# Designing a minibinder for YtkD

The target is YtkD, a putative 8-oxo-dGTP diphosphatase from Bacillota: MNIDFYNIGAVKDEDINFVVIVSRYHDKWIMARHKERTTWEIPGGHREPLEDIDLAAHRELFEETGAKEFALFPVCIYSVSNEETISFGKLYYAEVTSIGPLPNSEIEEIHLVSEFPETNLTYPLIMPFLYKKVLEYLSIIEEI

The starting design is an 80-residue minibinder: MSREALERLAAKVERLRSDPSVRFSEEEVREVQAEVEGGALSANFNLSEEEQQRRYFQFAMGVIRRYPSLARYFSEGAQQ

Predicted structure:
Amino acid sequence: MNIDFYNIGAVKDEDINFVVIVSRYHDKWIMARHKERTTWEIPGGHREPLEDIDLAAHRELFEETGAKEFALFPVCIYSVSNEETISFGKLYYAEVTSIGPLPNSEIEEIHLVSEFPETNLTYPLIMPFLYKKVLEYLSIIEEI
Amino acid sequence: MSREALERLAAKVERLRSDPSVRFSEEEVREVQAEVEGGALSANFNLSEEEQQRRYFQFAMGVIRRYPSLARYFSEGAQQ
Repeated sequence: MNIDFYNIGAVKDEDINFVVIVSRYHDKWIMARHKERTTWEIPGGHREPLEDIDLAAHRELFEETGAKEFALFPVCIYSVSNEETISFGKLYYAEVTSIGPLPNSEIEEIHLVSEFPETNLTYPLIMPFLYKKVLEYLSIIEEI
Repeated sequence: MSREALERLAAKVERLRSDPSVRFSEEEVREVQAEVEGGALSANFNLSEEEQQRRYFQFAMGVIRRYPSLARYFSEGAQQ
């Protein structure tokens, strides 16, 4: 399994089917737990048919965390591949300023963490790399 | 982008700071989005794409720190 990163615009929009939103609320990272799981994941999901990819990110962040007010910043395109398949997603950073009740979705609860968890992840071979990419983005965009 | 438009926006944002019941119309939302995402920032024709992204991010975060309810206006999906 390989994870690769691309600049925004380097992959055809129609080929991008997933969104992942690394988000912060009051200096803590937002993790979500699926109703059928005991593991934690970064908010995200599949684009719906004919849905704009950035609107999908807005929708998924609201649906999976209850975030009501937030700024959304695209970071890059990523791919997950093996010998047989490749899929593309769009990676975002979100600064969340208001969280409401968790809407009726597949998510049971959210957890606010000071440090990104190294264990008990739904996608342990993917999510840590996406998180680290966002940290790299933030260090560059906020500084020299 | 016109100086009058920027001053009008700043004045409204200032009122929001002292009166949290202030609300932005759909037209004003578009003005905030245009000012942050494209208007004044894109007028800097000699800036690299990375420098423009950095200035956009820093401006958005500065506004959000002062006025958290404006966060929703700094999203590419909210251009309607």

The site spans strands and helices of the target. From the binder's third helix, F57 nestles among target F73, Y93, L138, I141 and E142, while its fourth helix lies against target F70, A71, L72 and T97.

Every structure and effect on binding here is a computed prediction, not a measurement. Each step alters the current lead, the best design so far.

## Step 1: R54E and A71F

Problem: Is this variant predicted to hold onto the target as well as the starting design?

Solution: No, less well. Binder R54 originally rests against target I141 and E143, and binder A71 against target F70 and T97. The variant cannot be placed reliably. Repulsion from target E143 or crowding by the new ring could be responsible.

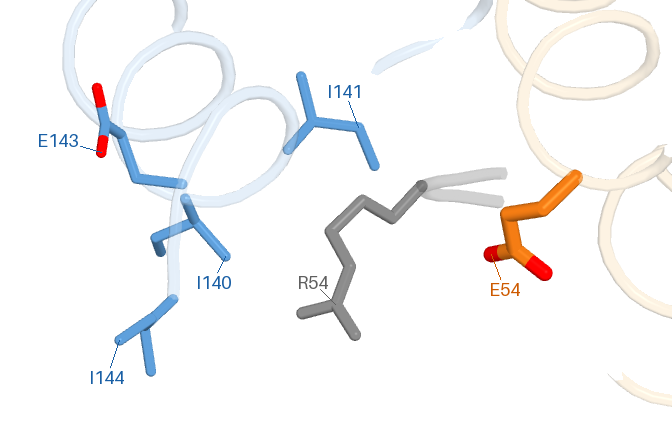
R54E overlaid on the earlier pose, with the old side chain gray, the new one orange and target I140, I141, E143 and I144 blue. Only one of the repeated predictions is pictured each time, with dashes for its possible hydrogen bonds; the text follows the consensus of the predictions, so the two can differ.

## Step 2: F57Y, A71I, R72Q and E76A

Problem: What happens to predicted binding in this variant?

Solution: It likely goes down, and no dependable binding arrangement emerges. F57Y adds a hydroxyl in a largely nonpolar pocket, and A71I adds bulk beside target F70 and T97. Either may fit poorly, but their effects cannot be separated from R72Q, near target F70, or E76A, near target D54.

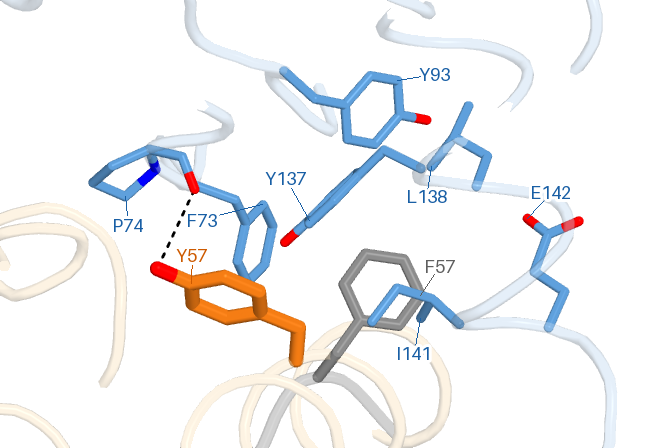
F57Y among target F73, Y93, L138, I141 and E142.

## Step 3: E50K, M61W and R72L

Problem: What happens to computed affinity when these changes enter the binder?

Solution: It falls. In the current lead, M61 leans on target E95, binder R72 grazes target F70, and binder E50 has no lasting partner. The variant's position is uncertain, so crowding by tryptophan is only one possible cause.

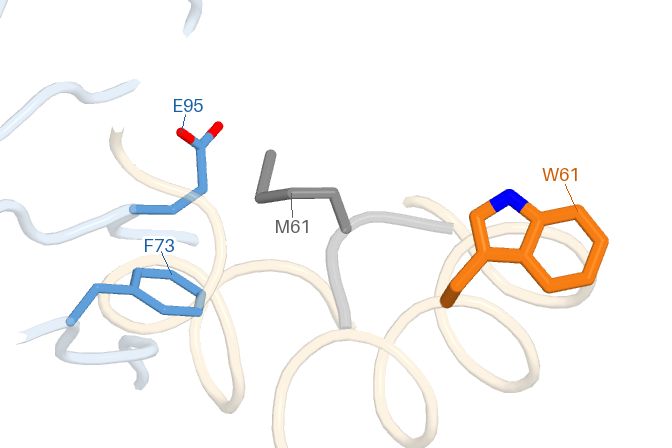
M61W overlaid on the earlier pose, beside target F73 and E95.

## Step 4: R55Y and E76P

Problem: Is this variant predicted to be a stronger or weaker binder than the current lead?

Solution: Stronger, and both changes carry forward. Binder E76, in a loop, sits against target P74 and the similarly charged D54. Proline touches target D54 and L72 without that charge, plausibly relieving repulsion. Binder position 55 makes no consistent contact before or after, though it may contribute. Binder Q58 also gains a hydrogen bond to the backbone of target I141.

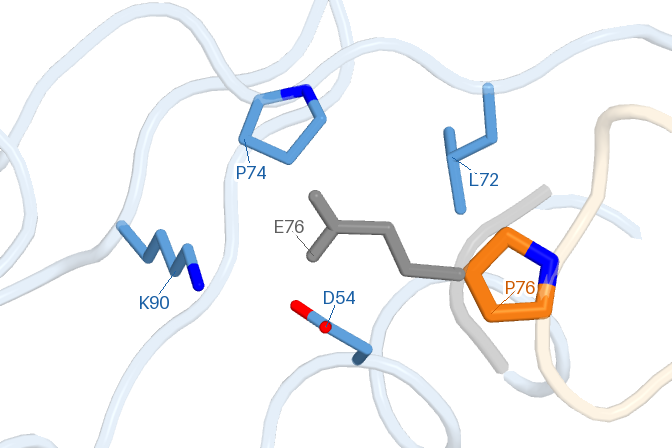
E76P with target D54, L72, P74 and K90.

## Step 5: R54N and M61R

Problem: For modelled binding, is this variant an upgrade or a downgrade?

Solution: A large downgrade, with no trustworthy placement on the target. Binder R54 reaches target I141 and I144 and hydrogen-bonds to the backbone of E143, a span asparagine is probably too short to cover. M61R puts a positive charge near target E95, but any attraction fails to rescue the pair.

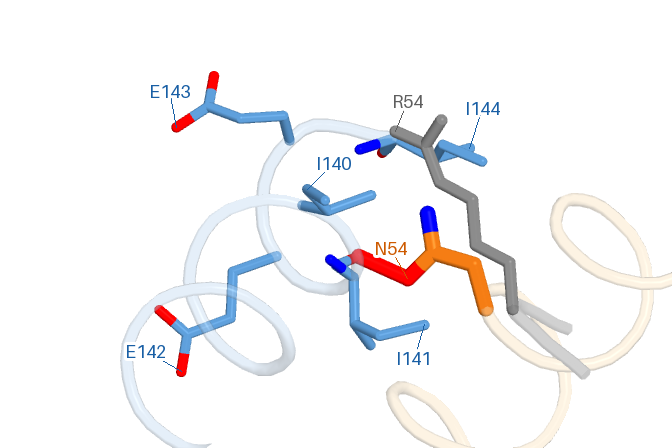
R54N beside target I140 through I144.

## Step 6: Q58D, F74L and G77K

Problem: Briefly, what do these changes do to predicted binding?

Solution: They impair it severely, leaving the complex unresolved. Binder Q58 hydrogen-bonds to the backbone of target I141 and E143, and aspartate lacks its donor group. Leucine removes the binder F74 ring from beside target A71, while lysine adds bulk where binder G77 skims target L55 and H58. Any of these could matter.

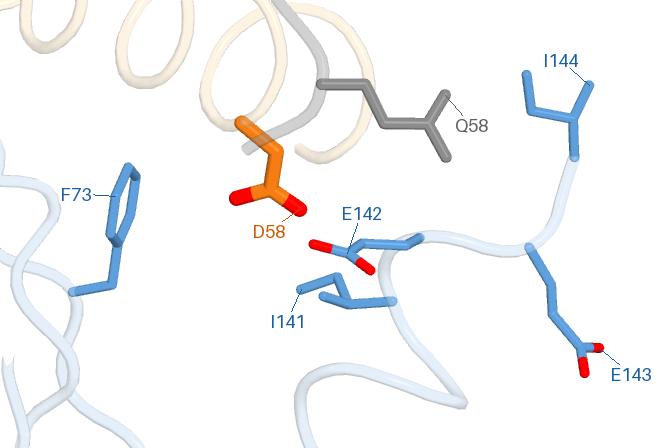
Q58D overlaid on the earlier pose, near target F73 and I141 through I144.

## Step 7: N44L, F57H, Q58R and P76Y

Problem: Is this variant expected to grip the target as well as before?

Solution: No, less well. Binder H57 gains a hydrogen bond to target Y137 but loses L138 and E142, suggesting that the smaller, polar ring fills the pocket poorly. Binder R58 bonds to the backbone of target I144 instead of I141 and E143. Binder Y76 takes over F74's backbone bond to target L72, and binder R54 loses its bond to target E143. Binder position 44 stays unengaged.

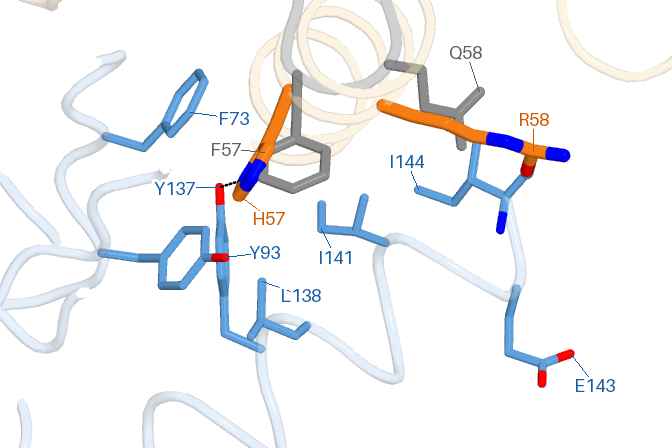
F57H and Q58R with target F73, Y93, Y137, I141 and I144.

## Step 8: F24I, E37R and F45G

Problem: What happens to modelled binding in this variant?

Solution: It likely goes up, and all three changes are kept. Binder E37, in the second helix, only brushes target I144, and none of the new residues engages the target consistently. The contacts do not explain the gain.

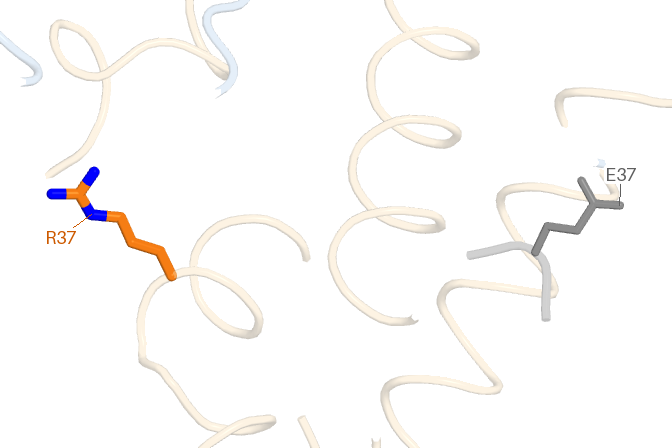
E37R, with no target residue close enough to draw.

## Step 9: L6F, A43S, Y67R and S69A

Problem: How does predicted affinity respond to these changes?

Solution: It rises, making this the current lead. Binder position 69, in the fourth helix, grazes target E69 as either serine or alanine, and the other three have no regular target partner. An indirect effect on the binder's fold is possible, but the contacts offer no reason.

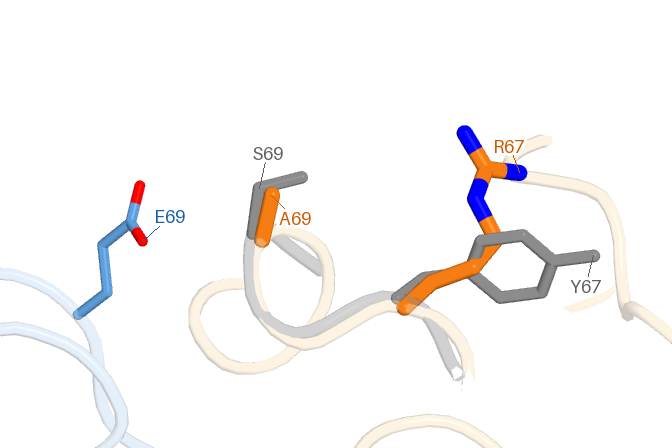
S69A and Y67R with target E69.

## Step 10: R17A and F74V

Problem: Is this variant modelled as stronger or weaker than the current lead?

Solution: Much weaker, with no convincing docked position. In the current lead, R17 in the first helix now meets target I144, while binder F74 touches target A71 and shares a backbone hydrogen bond with target L72. Alanine probably cannot reach as far, and branched valine may disturb the backbone pairing.

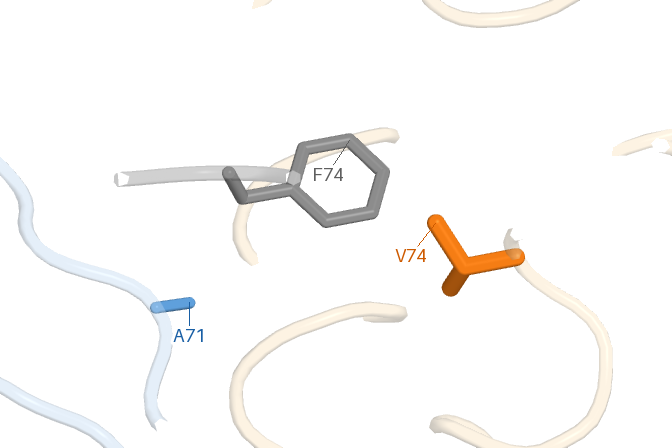
F74V overlaid on the earlier pose, beside target A71.

## Step 11: R17P, Y55K, F57Y and F74N

Problem: Is this an upgrade or a downgrade for predicted binding?

Solution: A steep downgrade, and the variant's placement is unclear. Binder R17 and Y55 both lie against target I144 in the current lead, with binder F57 in its pocket and F74 beside target A71. Proline may break the first helix, while the other changes add polarity at nonpolar contacts. No single cause is isolated.

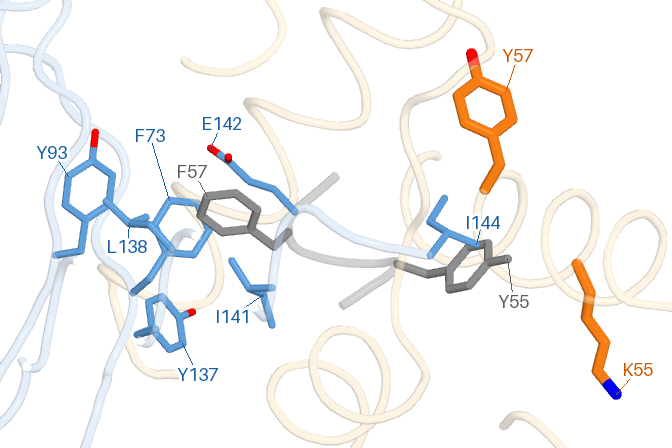
F57Y and Y55K overlaid on the earlier pose, with target F73, Y93, I141 and I144.

## Step 12: Y55I, Q58M and A71F

Problem: In brief, how do these changes affect computed binding?

Solution: They impair it. Binder I55 loses touch with target I144. Binder M58 meets target I140 and I144 but forfeits glutamine's hydrogen bonds. Binder F71 trades target T97 for E69, and binder P68 loses its backbone bond to T97, perhaps because the ring displaces the fourth helix. New contacts elsewhere with target I140 and E143 apparently do not compensate.

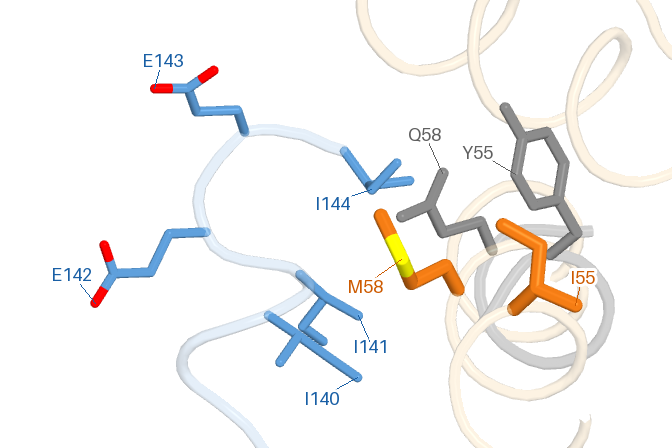
Q58M and Y55I beside target I140 through I144.

## Step 13: R23E, G38E and E50L

Problem: Is this variant predicted to hold on as well as the current lead?

Solution: Yes, and even better, so all three changes stay. Where binder E50 has no lasting contact, leucine settles against target I140, plausibly extending the third helix's nonpolar face. Binder positions 23 and 38 remain unengaged but may share the credit. The gain comes despite binder Q58 losing its bond to target E143.

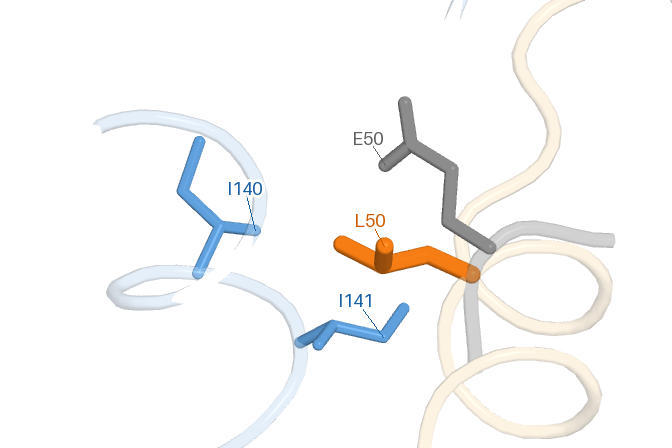
E50L with target I140 and I141.

## Step 14: Q33V and L41K

Problem: What is expected to happen to binding in this variant?

Solution: It likely goes up, and both changes are retained. Neither of these second-helix positions holds a target contact before or after. Elsewhere, binder N46 picks up target I8 and binder Y56 leaves target F73, so the benefit may come from a subtle repositioning.

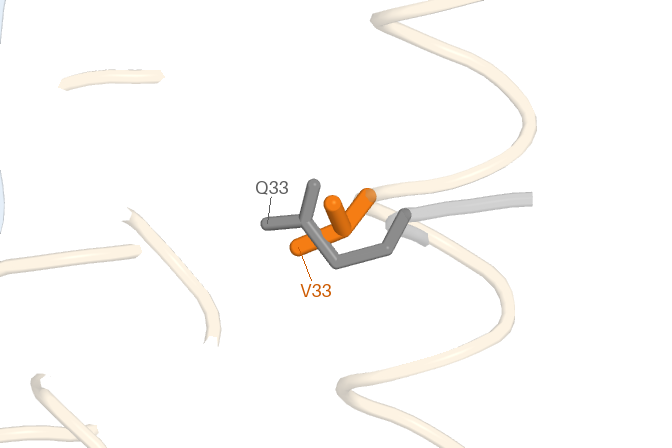
Q33V, with no target residue near enough to show.

## Step 15: R17N, R72K and F74Y

Problem: What happens to modelled affinity when these changes are introduced?

Solution: It falls sharply. Binder N17 loses arginine's contact with target I144. Binder K72 still skims target F70, and binder Y74 keeps both the contact with target A71 and the backbone bond to target L72. Lost reach at binder position 17 is a plausible cause, though the other changes may also carry a cost.

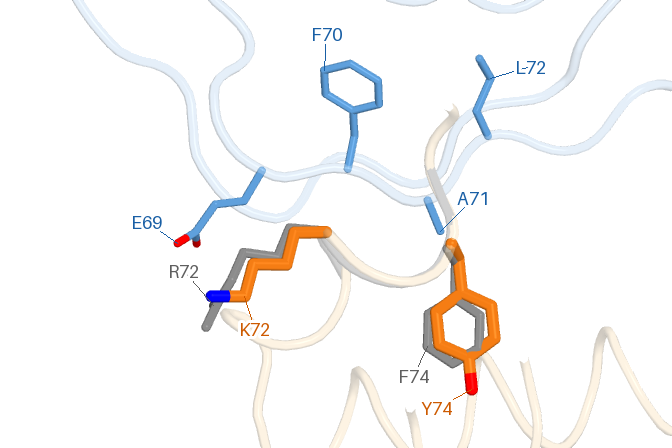
F74Y and R72K with target E69, F70, A71 and L72.

## Step 16: Q58M and M61V

Problem: Is this variant expected to be stronger or weaker than the current lead?

Solution: Far weaker. Binder M58 touches target E142 and I144 but cannot make glutamine's hydrogen bonds to the backbone of I141 and E142. Binder V61 still meets target E95, binder R65 gains a salt bridge to that residue, and binder A71 shifts from target T97 to E69. The lost bonds may dominate, echoing step 12, but Q58M is never tested alone.

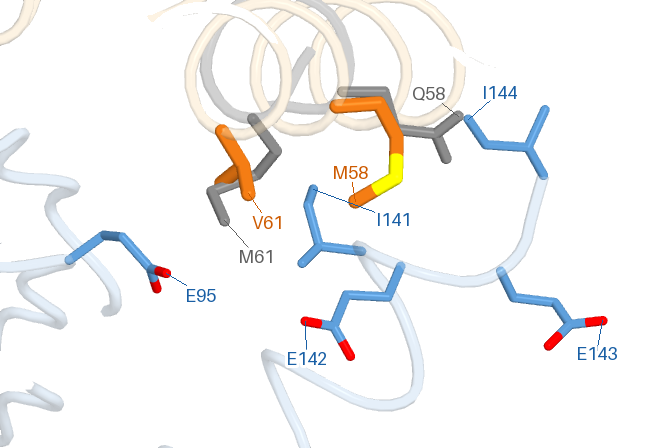
Q58M and M61V with target E95 and I141 through I144.

## Step 17: R17V, N46Y and P68Q

Problem: For computed binding, is this variant an upgrade or a downgrade?

Solution: A major downgrade, with no reliable bound arrangement. Each change replaces a contacting residue: binder R17 at target I144, binder N46 at target I8, and binder P68 at target T97. Valine may be too short, tyrosine too bulky, or glutamine too flexible to preserve the backbone bond to T97.

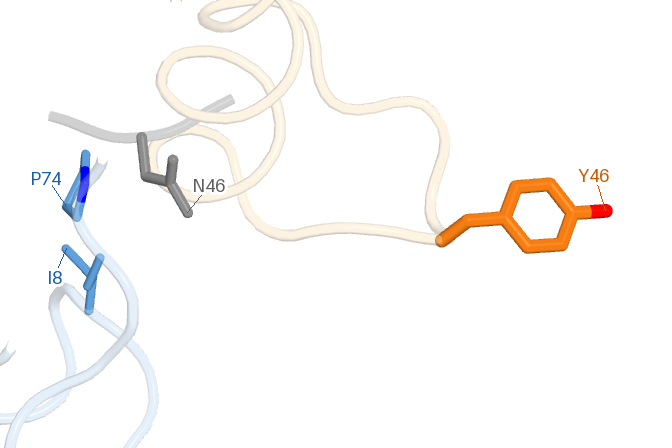
N46Y overlaid on the earlier pose, near target I8 and P74.

## The final design

The best design comes from step 14 and is predicted to bind far better than the start: MSREAFERLAAKVERLRSDPSVEISEEEVREVVAEVREGAKSSNGNLSELEQQRYYFQFAMGVIRRRPALARYFSPGAQQ

It carries the changes from steps 4, 8, 9, 13 and 14, and its interface is modelled with confidence.

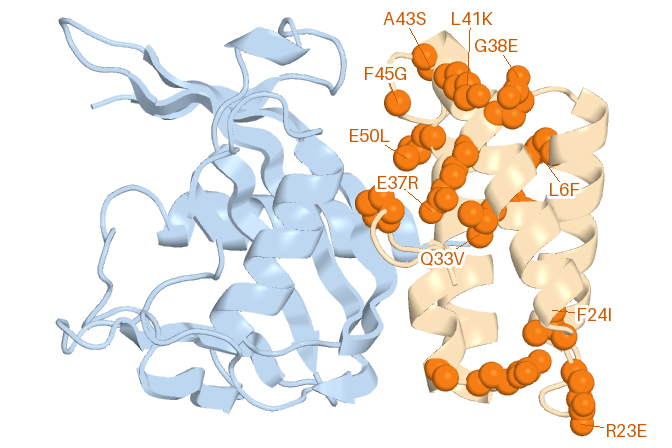
The final complex, with the target pale blue, the binder pale orange and side chains that differ from the start as orange spheres.

## What YtkD wants from a binder

Because changes always come in groups, preferences at single positions are inferences. On the binder's third helix, the predictions favor phenylalanine at 57 for the pocket around target F73, Y93 and L138, and nonpolar leucine at 50 against target I140. They favor long hydrogen-bond donors, binder R54 and Q58, for the backbone near the target's C terminus, where R54 also forms a salt bridge with target E143. Binder R17 and Y55 supply large side chains against target I144, and binder M61 rests on target E95.

Around the fourth helix, the predictions favor rigid P68 and small A71 on the binder beside target T97, phenylalanine at binder position 74 along the target's strand, and uncharged proline at 76 near target D54.

They disfavor variants with acidic residues at binder positions 54 or 58, more polar rings at 57, extra bulk at 71, shorter side chains at 17, or replacements for M61 and F74. Predicted gains come from leaving these contacts intact while varying the rim of the interface and positions beyond it.